# Fitting a minibinder to a GNAT acetyltransferase domain

A loop methionine stood out at this site, lying between the binder's strand and its third helix and touching both. It belonged to the target, an acetyltransferase (GNAT) domain-containing protein from Nitrosomonas cryotolerans.

Target sequence: MGMPPFIIRLVNWRDEAHLLRPVREAVFIKEQQIPAELEWDAFDISSLHALALAADGRPIGTARLLSDGHIGRMAVLQEWRGQCFDETTARGNAKQKIPACCD

Starting binder, an 80-residue minibinder: MKDLKLKLDFKDMGLSKEDQEVAKAMLDSLIKALKEGKSPEEAAEEAMEKAREGMKKSKNPNEIYFLFMLALAYVEIKQQ

This is the structural model for those sequences.
Amino acid sequence: MGMPPFIIRLVNWRDEAHLLRPVREAVFIKEQQIPAELEWDAFDISSLHALALAADGRPIGTARLLSDGHIGRMAVLQEWRGQCFDETTARGNAKQKIPACCD
Amino acid sequence: MKDLKLKLDFKDMGLSKEDQEVAKAMLDSLIKALKEGKSPEEAAEEAMEKAREGMKKSKNPNEIYFLFMLALAYVEIKQQ
């Protein structure tokens, strides 16, 4: 595969919170069960955010970049973390071996 | 802004210990090459080469790759 599976854009919270929130909710609140009142804070409005978008435009990852260079709140949806699907059967009408998702 | 600084707060990231070491080595290489005056493209190639073996062994290589792409975007903005 010669093309990346996703792209990254740097965005402001004010412009793209609607895409940033679902990813952080899925990873931190739902999966890691962080209380919602601890996940969101005032730095969200003042920081730059990285937004990873799949080819179809769906948000699949985030990170938060504070002005002093700290990166936090990095989230990648579970299905996009680079777990390659291995063939689970070997035979006949068996599923084809799926190549690694890393290029 | 002339200081190029990236600091990873691994407490907010779900990276394994092994992946954290790969990410740190990759980012340190990127920053060092840029401070030496190499182009962003040269610095990125060197950093990815340092990460390549670790990414092959990782169970979550796209998290390392995402972090790498994020660092490049950050560098591009800070060099403006």

All structures and outcomes here came from prediction, and nothing was measured.

That methionine was target M74. The binder's strand paired with target G69 and I71, while helix 3 lay across a largely nonpolar patch including target I8, A50, A52 and A63. Each candidate altered the binder and was compared with the current lead, initially the starting design.

## 1. E63H

E63H ranked about level with the starting design, which stayed the lead. In helix 3, glutamate had packed against target V76 and R81, forming a salt bridge with the arginine. Histidine kept V76 and traded R81 for M74, suggesting that the salt bridge was dispensable.

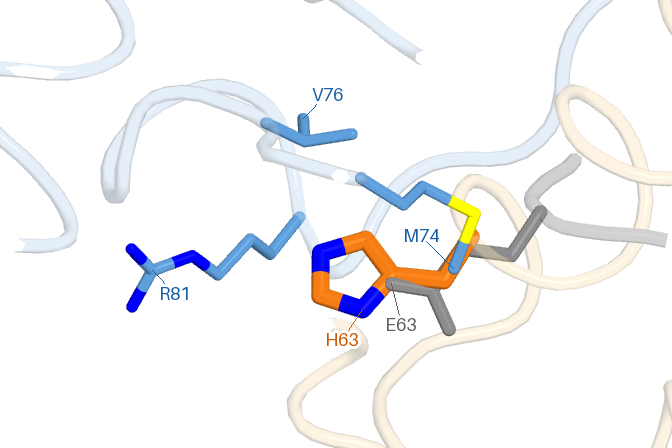
E63H beside target M74, V76 and R81, with the old side chain gray, the new one orange and the target blue. These views use one predicted model apiece and draw its polar contacts as dashes; the discussion ignores those that don't recur across predictions.

## 2. K7Y

K7Y ranked better and became the current lead. This strand residue kept its backbone hydrogen bonds to target G69 and I71 and its packing on H70, and now also rested against G69. Binder D12 gained a backbone hydrogen bond with target M74. A flat ring may have steadied the strand pairing better than flexible lysine.

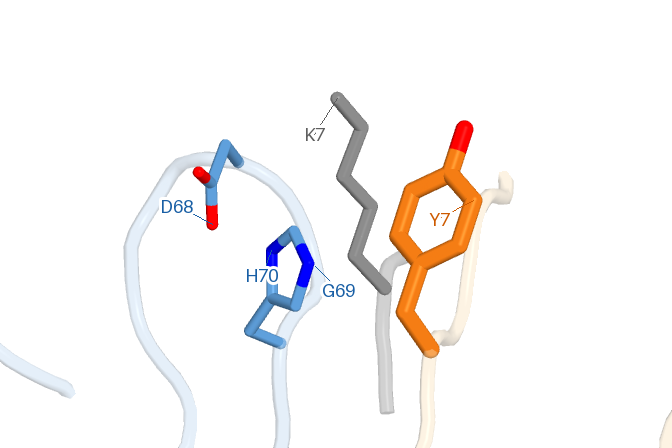
K7Y near target D68, G69 and H70.

## 3. F66Y, M69S, I77E

With F66Y, M69S and I77E in helix 3, the candidate scored below the lead and could not be placed reliably. F66 had occupied the patch around target I8, A52 and A63; M69 had touched target F6, I8 and I98; I77 had covered target L10. Each change added polarity against nonpolar surface, a plausible cost, though their effects were not separated.

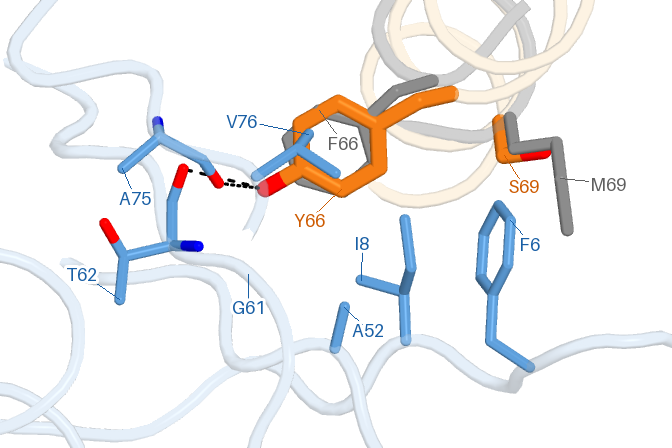
F66Y and M69S with target F6, I8, A52, G61, T62, A75 and V76.

## 4. N62R, Y74K

The helix 3 pair N62R and Y74K ranked far worse, leaving the binding mode uncertain. N62 had hydrogen-bonded to the backbone of target W80 and Q83, and Y74 had packed on target L65. Long, positive side chains may have been poor substitutes for a compact amide and a ring.

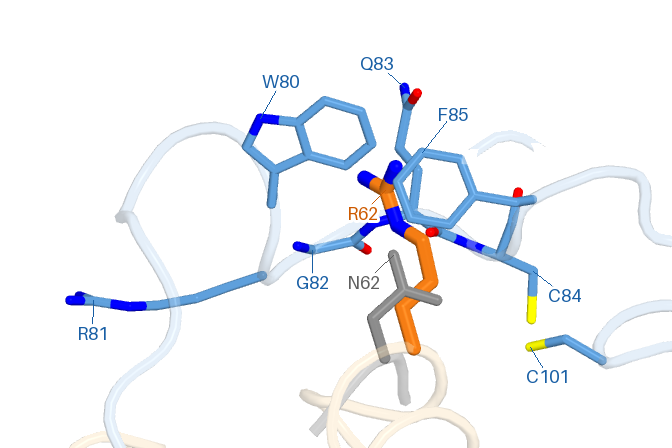
N62R laid onto the earlier pose, near target W80, R81, G82, Q83, C84, F85 and C101.

## 5. F66M, L70F

F66M with L70F scored far above the lead and replaced it. Leucine 70 had touched target A50, A63 and I71. Phenylalanine there, one helical turn from 66, took over the patch that F66 had occupied: target I8, A52, G61, T62, A63 and M74, along with A50. Methionine 66 turned to target F6, I60, V76 and W80.

Small target residues probably left room for the ring, while flexible methionine filled the adjoining space. Binder R52 and Y74 also gained hydrogen bonds to the target backbone. The credit belonged to the pair.

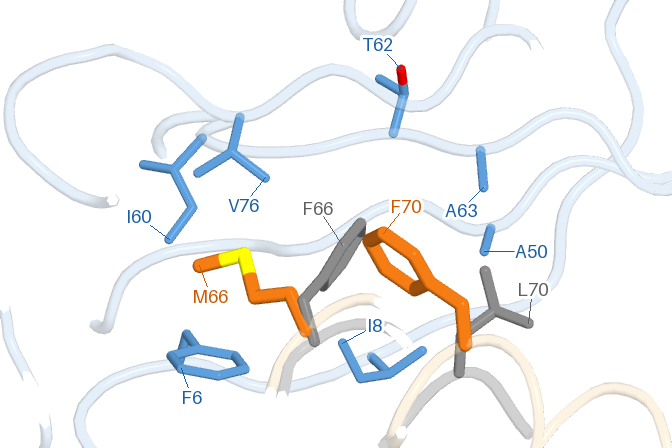
F66M and L70F among target F6, I8, A50, I60, T62, A63 and V76.

## 6. K59R, Y65F, I77E

Under K59R, Y65F and I77E, the modelled interface deteriorated sharply and the binder shifted. In helix 3, Y65 had packed on target F6, A100 and C101 and hydrogen-bonded to the P99 backbone; phenylalanine, lacking the hydroxyl, kept only F6. E77 put a charge against target L10, while loop position 59 remained peripheral. Either helix change could have contributed.

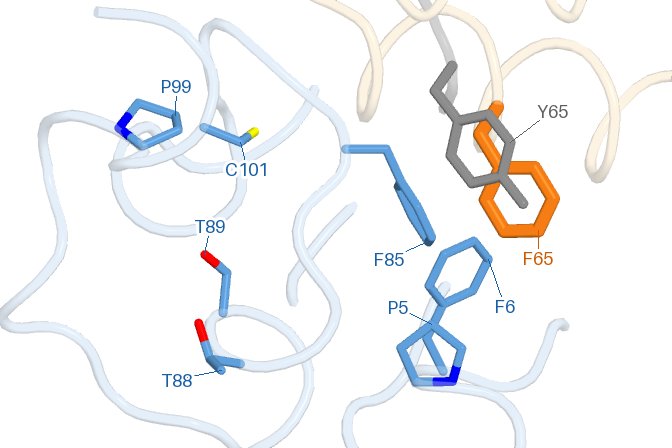
Y65F near target P5, F6, F85, T88, T89, P99 and C101.

## 7. M48S

M48S alone was computed to be strongly unfavorable. In helix 2, methionine had packed on target P99, whereas serine made no lasting contact. Binder R52 also lost its hold on target A100, C101 and D103. The long nonpolar side chain apparently helped secure the target's tail.

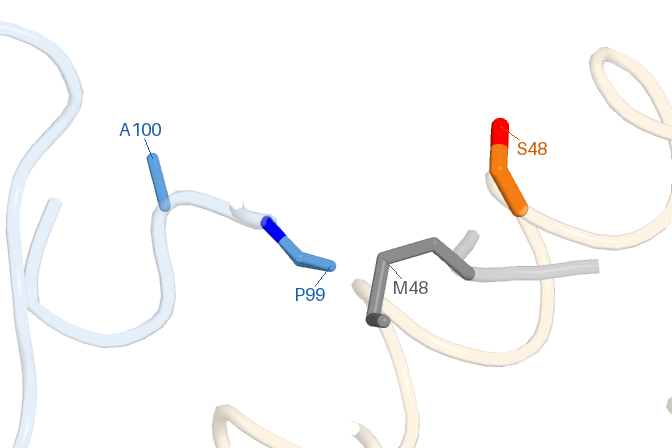
M48S beside target P99 and A100.

## 8. D12V

D12V ranked far below the lead. This loop aspartate had touched target G72, made backbone hydrogen bonds with R73 and M74, and formed a salt bridge with R73. Valine only grazed M74, and binder L6, L8 and D9 lost packing too. Removing the charge and adding a branched side chain may have unsettled both loop and strand.

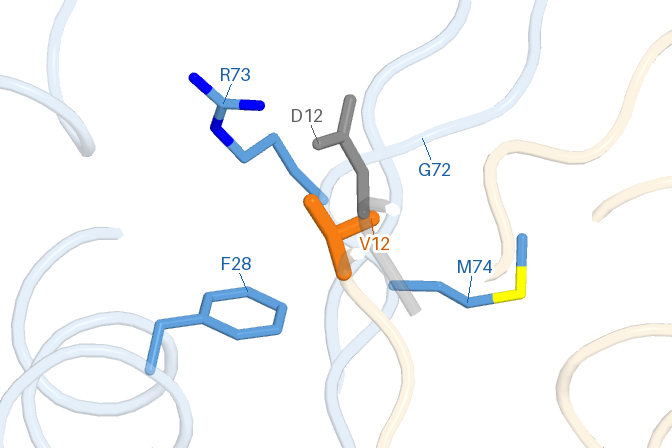
D12V near target F28, G72, R73 and M74.

## 9. E41Y, A71V

Combining E41Y and A71V gave a worse ranking. Position 41 in helix 2 lost a marginal contact with target K97, and position 71 in helix 3 still just brushed target I71. Binder R52 and Y74 lost hydrogen bonds to the target backbone, but the local contacts did not explain why.

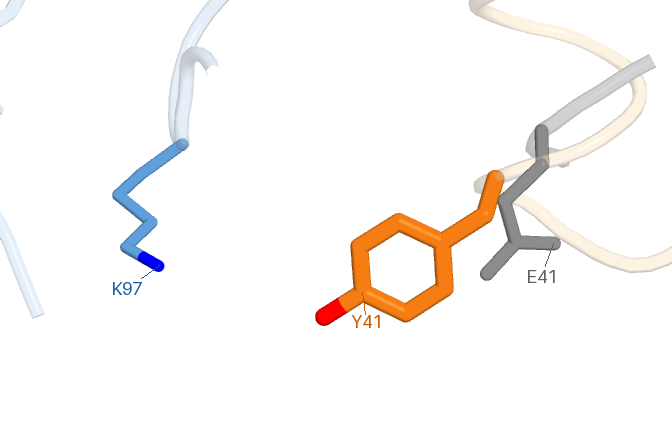
E41Y beside target K97.

## 10. N60K, F70I

N60K plus F70I scored far below the lead. Loop residue N60 had rested on target R81; lysine lost that contact, perhaps through charge repulsion. Isoleucine 70 retained only target I8 and A50, and binder M66 took up A52 and G61. The smaller, branched side chain seemed to underfill the patch, although its effect was not isolated.

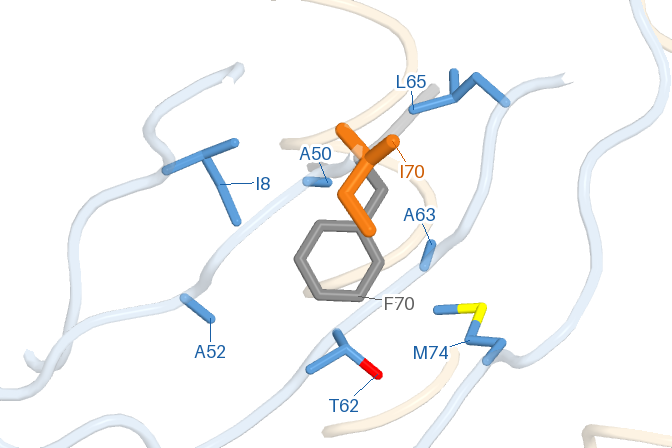
F70I among target I8, A50, A52, T62, A63, L65 and M74.

## 11. D12Q, L67P, K78I

The modelled interface deteriorated with D12Q, L67P and K78I. Glutamine 12 hydrogen-bonded to target Q32, E39 and R73 but lacked the salt bridge. Proline 67 still touched target M74, though it could have strained helix 3. Isoleucine 78 lost lysine's hydrogen bond to the target S67 backbone. New contacts did not guarantee a better design.

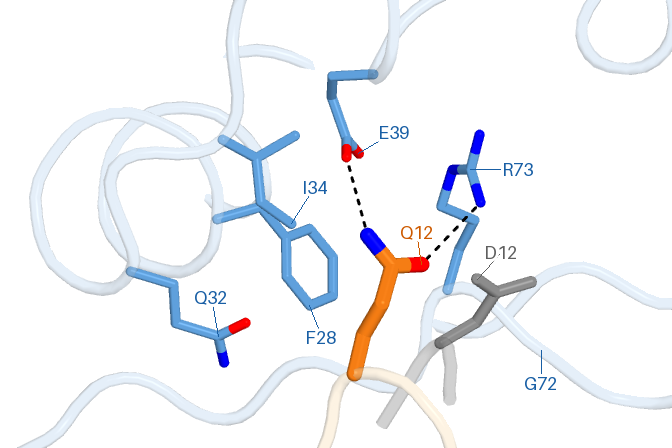
D12Q with target F28, Q32, I34, E39, G72 and R73.

## 12. Y7F, R52K, E76P

Y7F, R52K and E76P together ranked far worse and gave no dependable placement. Y7 had paired with target G69 and I71, R52 had bonded to the backbone of target A100 and C101, and E76 had formed a salt bridge with target R91. Proline removed that charge and risked distorting helix 3, but the milder changes could also have mattered.

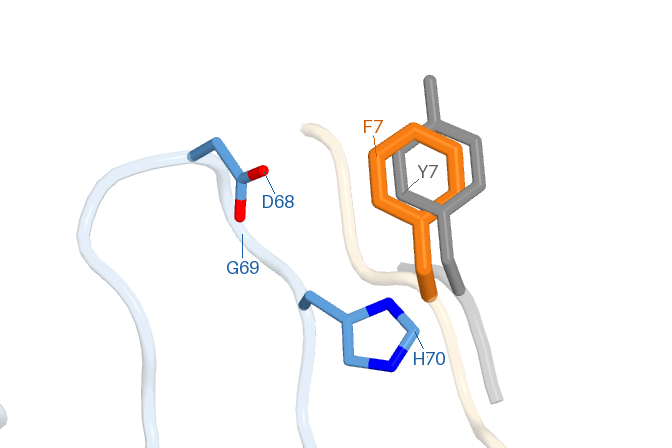
Y7F near target D68, G69 and H70.

## 13. E63Y, Y65W, F70L

E63Y, Y65W and F70L were computed to be highly unfavorable, and the pose moved. Tyrosine 63 left target R81 for M74 and A75, keeping V76. Tryptophan 65 touched only target P99, without the hydrogen bond. Leucine 70 slid toward target L48 and L65, abandoning I8, A52, G61 and T62. Helix 3 appeared sensitive to side-chain shape as well as hydrophobicity.

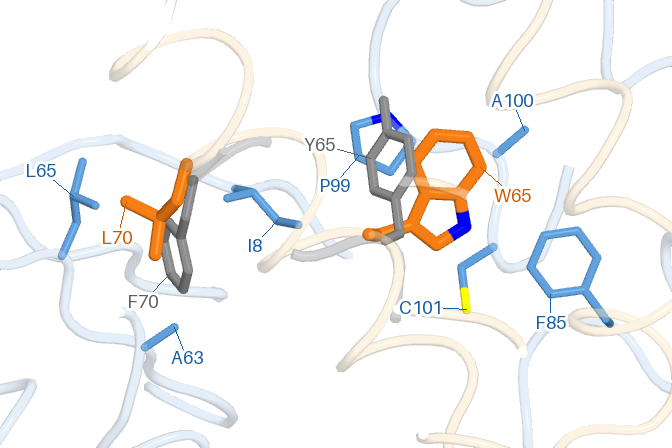
F70L and Y65W, with the old binder laid onto the new pose, near target I8, A63, L65, F85, P99, A100 and C101.

## 14. L6I, D12N, P61I

The candidate carrying L6I, D12N and P61I scored far below the lead, in a shifted pose. Isoleucine 6 still packed on target I71. Asparagine 12 left target R73 and M74 for F28 and Q32, and isoleucine 61, early in helix 3, exchanged target G82 and C84 for F85. Loss of the aspartate's charge was again a possible cause.

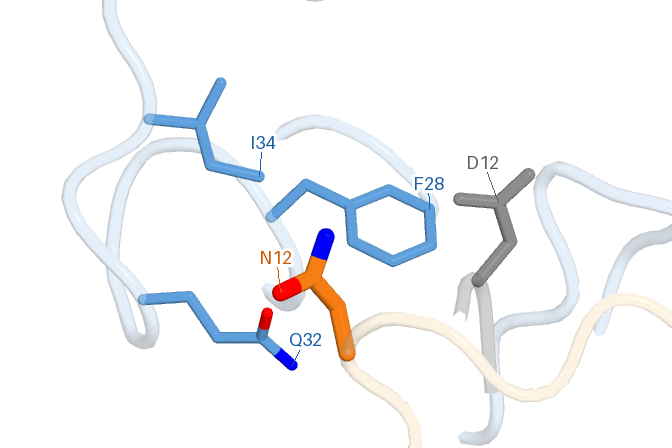
D12N, with the old binder laid onto the new pose, near target F28, Q32 and I34.

## 15. L6R, E76A

L6R with E76A ranked far worse, and no convincing complex emerged. Loop residue L6 had packed on target I71, a poor partner for a charged arginine. Alanine 76 could not replace the salt bridge from helix 3 to target R91. Either loss might have been responsible.

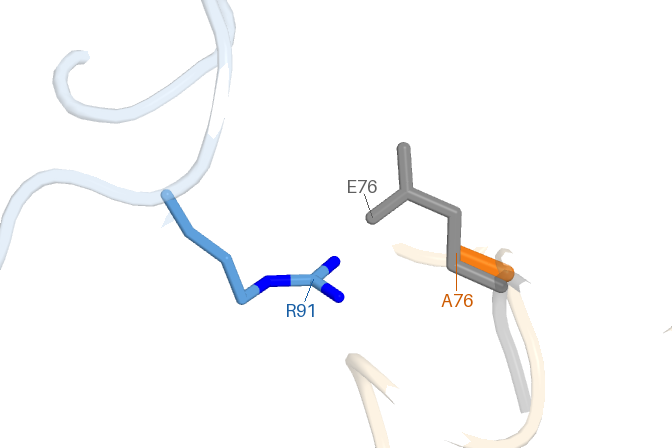
E76A laid onto the earlier pose, beside target R91.

## 16. G14E, E63H, I77L

With G14E, E63H and I77L, the modelled interface improved, and all three were kept. Loop position 14 remained marginal, near target F28, Q32 and M74. Histidine 63 preserved the contacts with target V76 and R81, and leucine 77 still covered target L10. Binder L8 gained packing on target M74, and binder A44 on target I98, but the contacts singled out no cause.

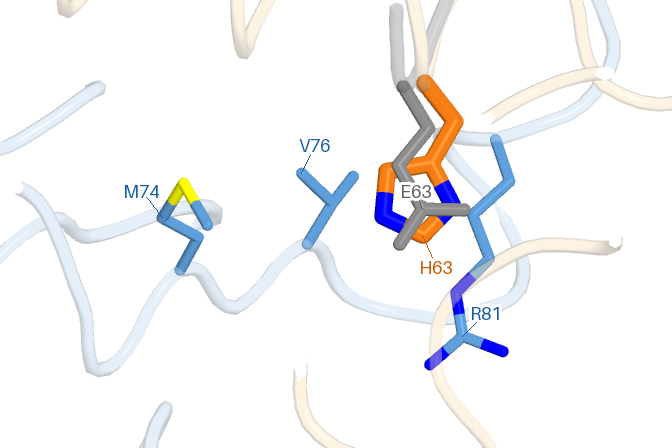
E63H beside target M74, V76 and R81.

## What this target wants

The best design carried K7Y, G14E, E63H, F66M, L70F and I77L. It ranked far better than the start, with a confidently predicted interface.

Final binder: MKDLKLYLDFKDMELSKEDQEVAKAMLDSLIKALKEGKSPEEAAEEAMEKAREGMKKSKNPNHIYMLFMFALAYVELKQQ

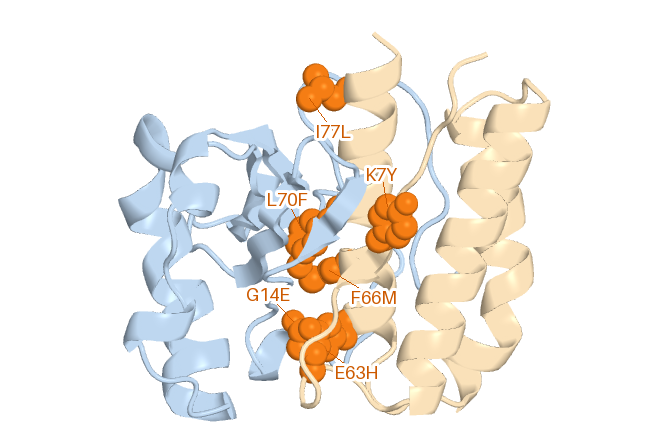
The final complex, with the target pale blue, the binder pale orange and the changed side chains as orange spheres.

The predictions favored a strand paired with target G69 and I71, bearing tyrosine at binder position 7, and a nonpolar face on helix 3. That face had F70 over target A50, A52 and A63, M66 against target F6, I60 and V76, and leucine or isoleucine at 77 on target L10. Binder M48 supplied nonpolar reach to target P99.

Around this core, the predictions favored keeping binder N62, Y65 and Y74 for hydrogen bonds to the target backbone, and E76 opposite target R91, though these were only changed in combinations. Position 63 accepted glutamate or histidine. Aspartate remained preferred at 12, even though it was not among the final model's steady contacts.

The predictions disfavored serine at 48 and valine at 12 most directly. Combined changes also warned against smaller side chains at 70, charges facing nonpolar target residues, and new prolines within helix 3.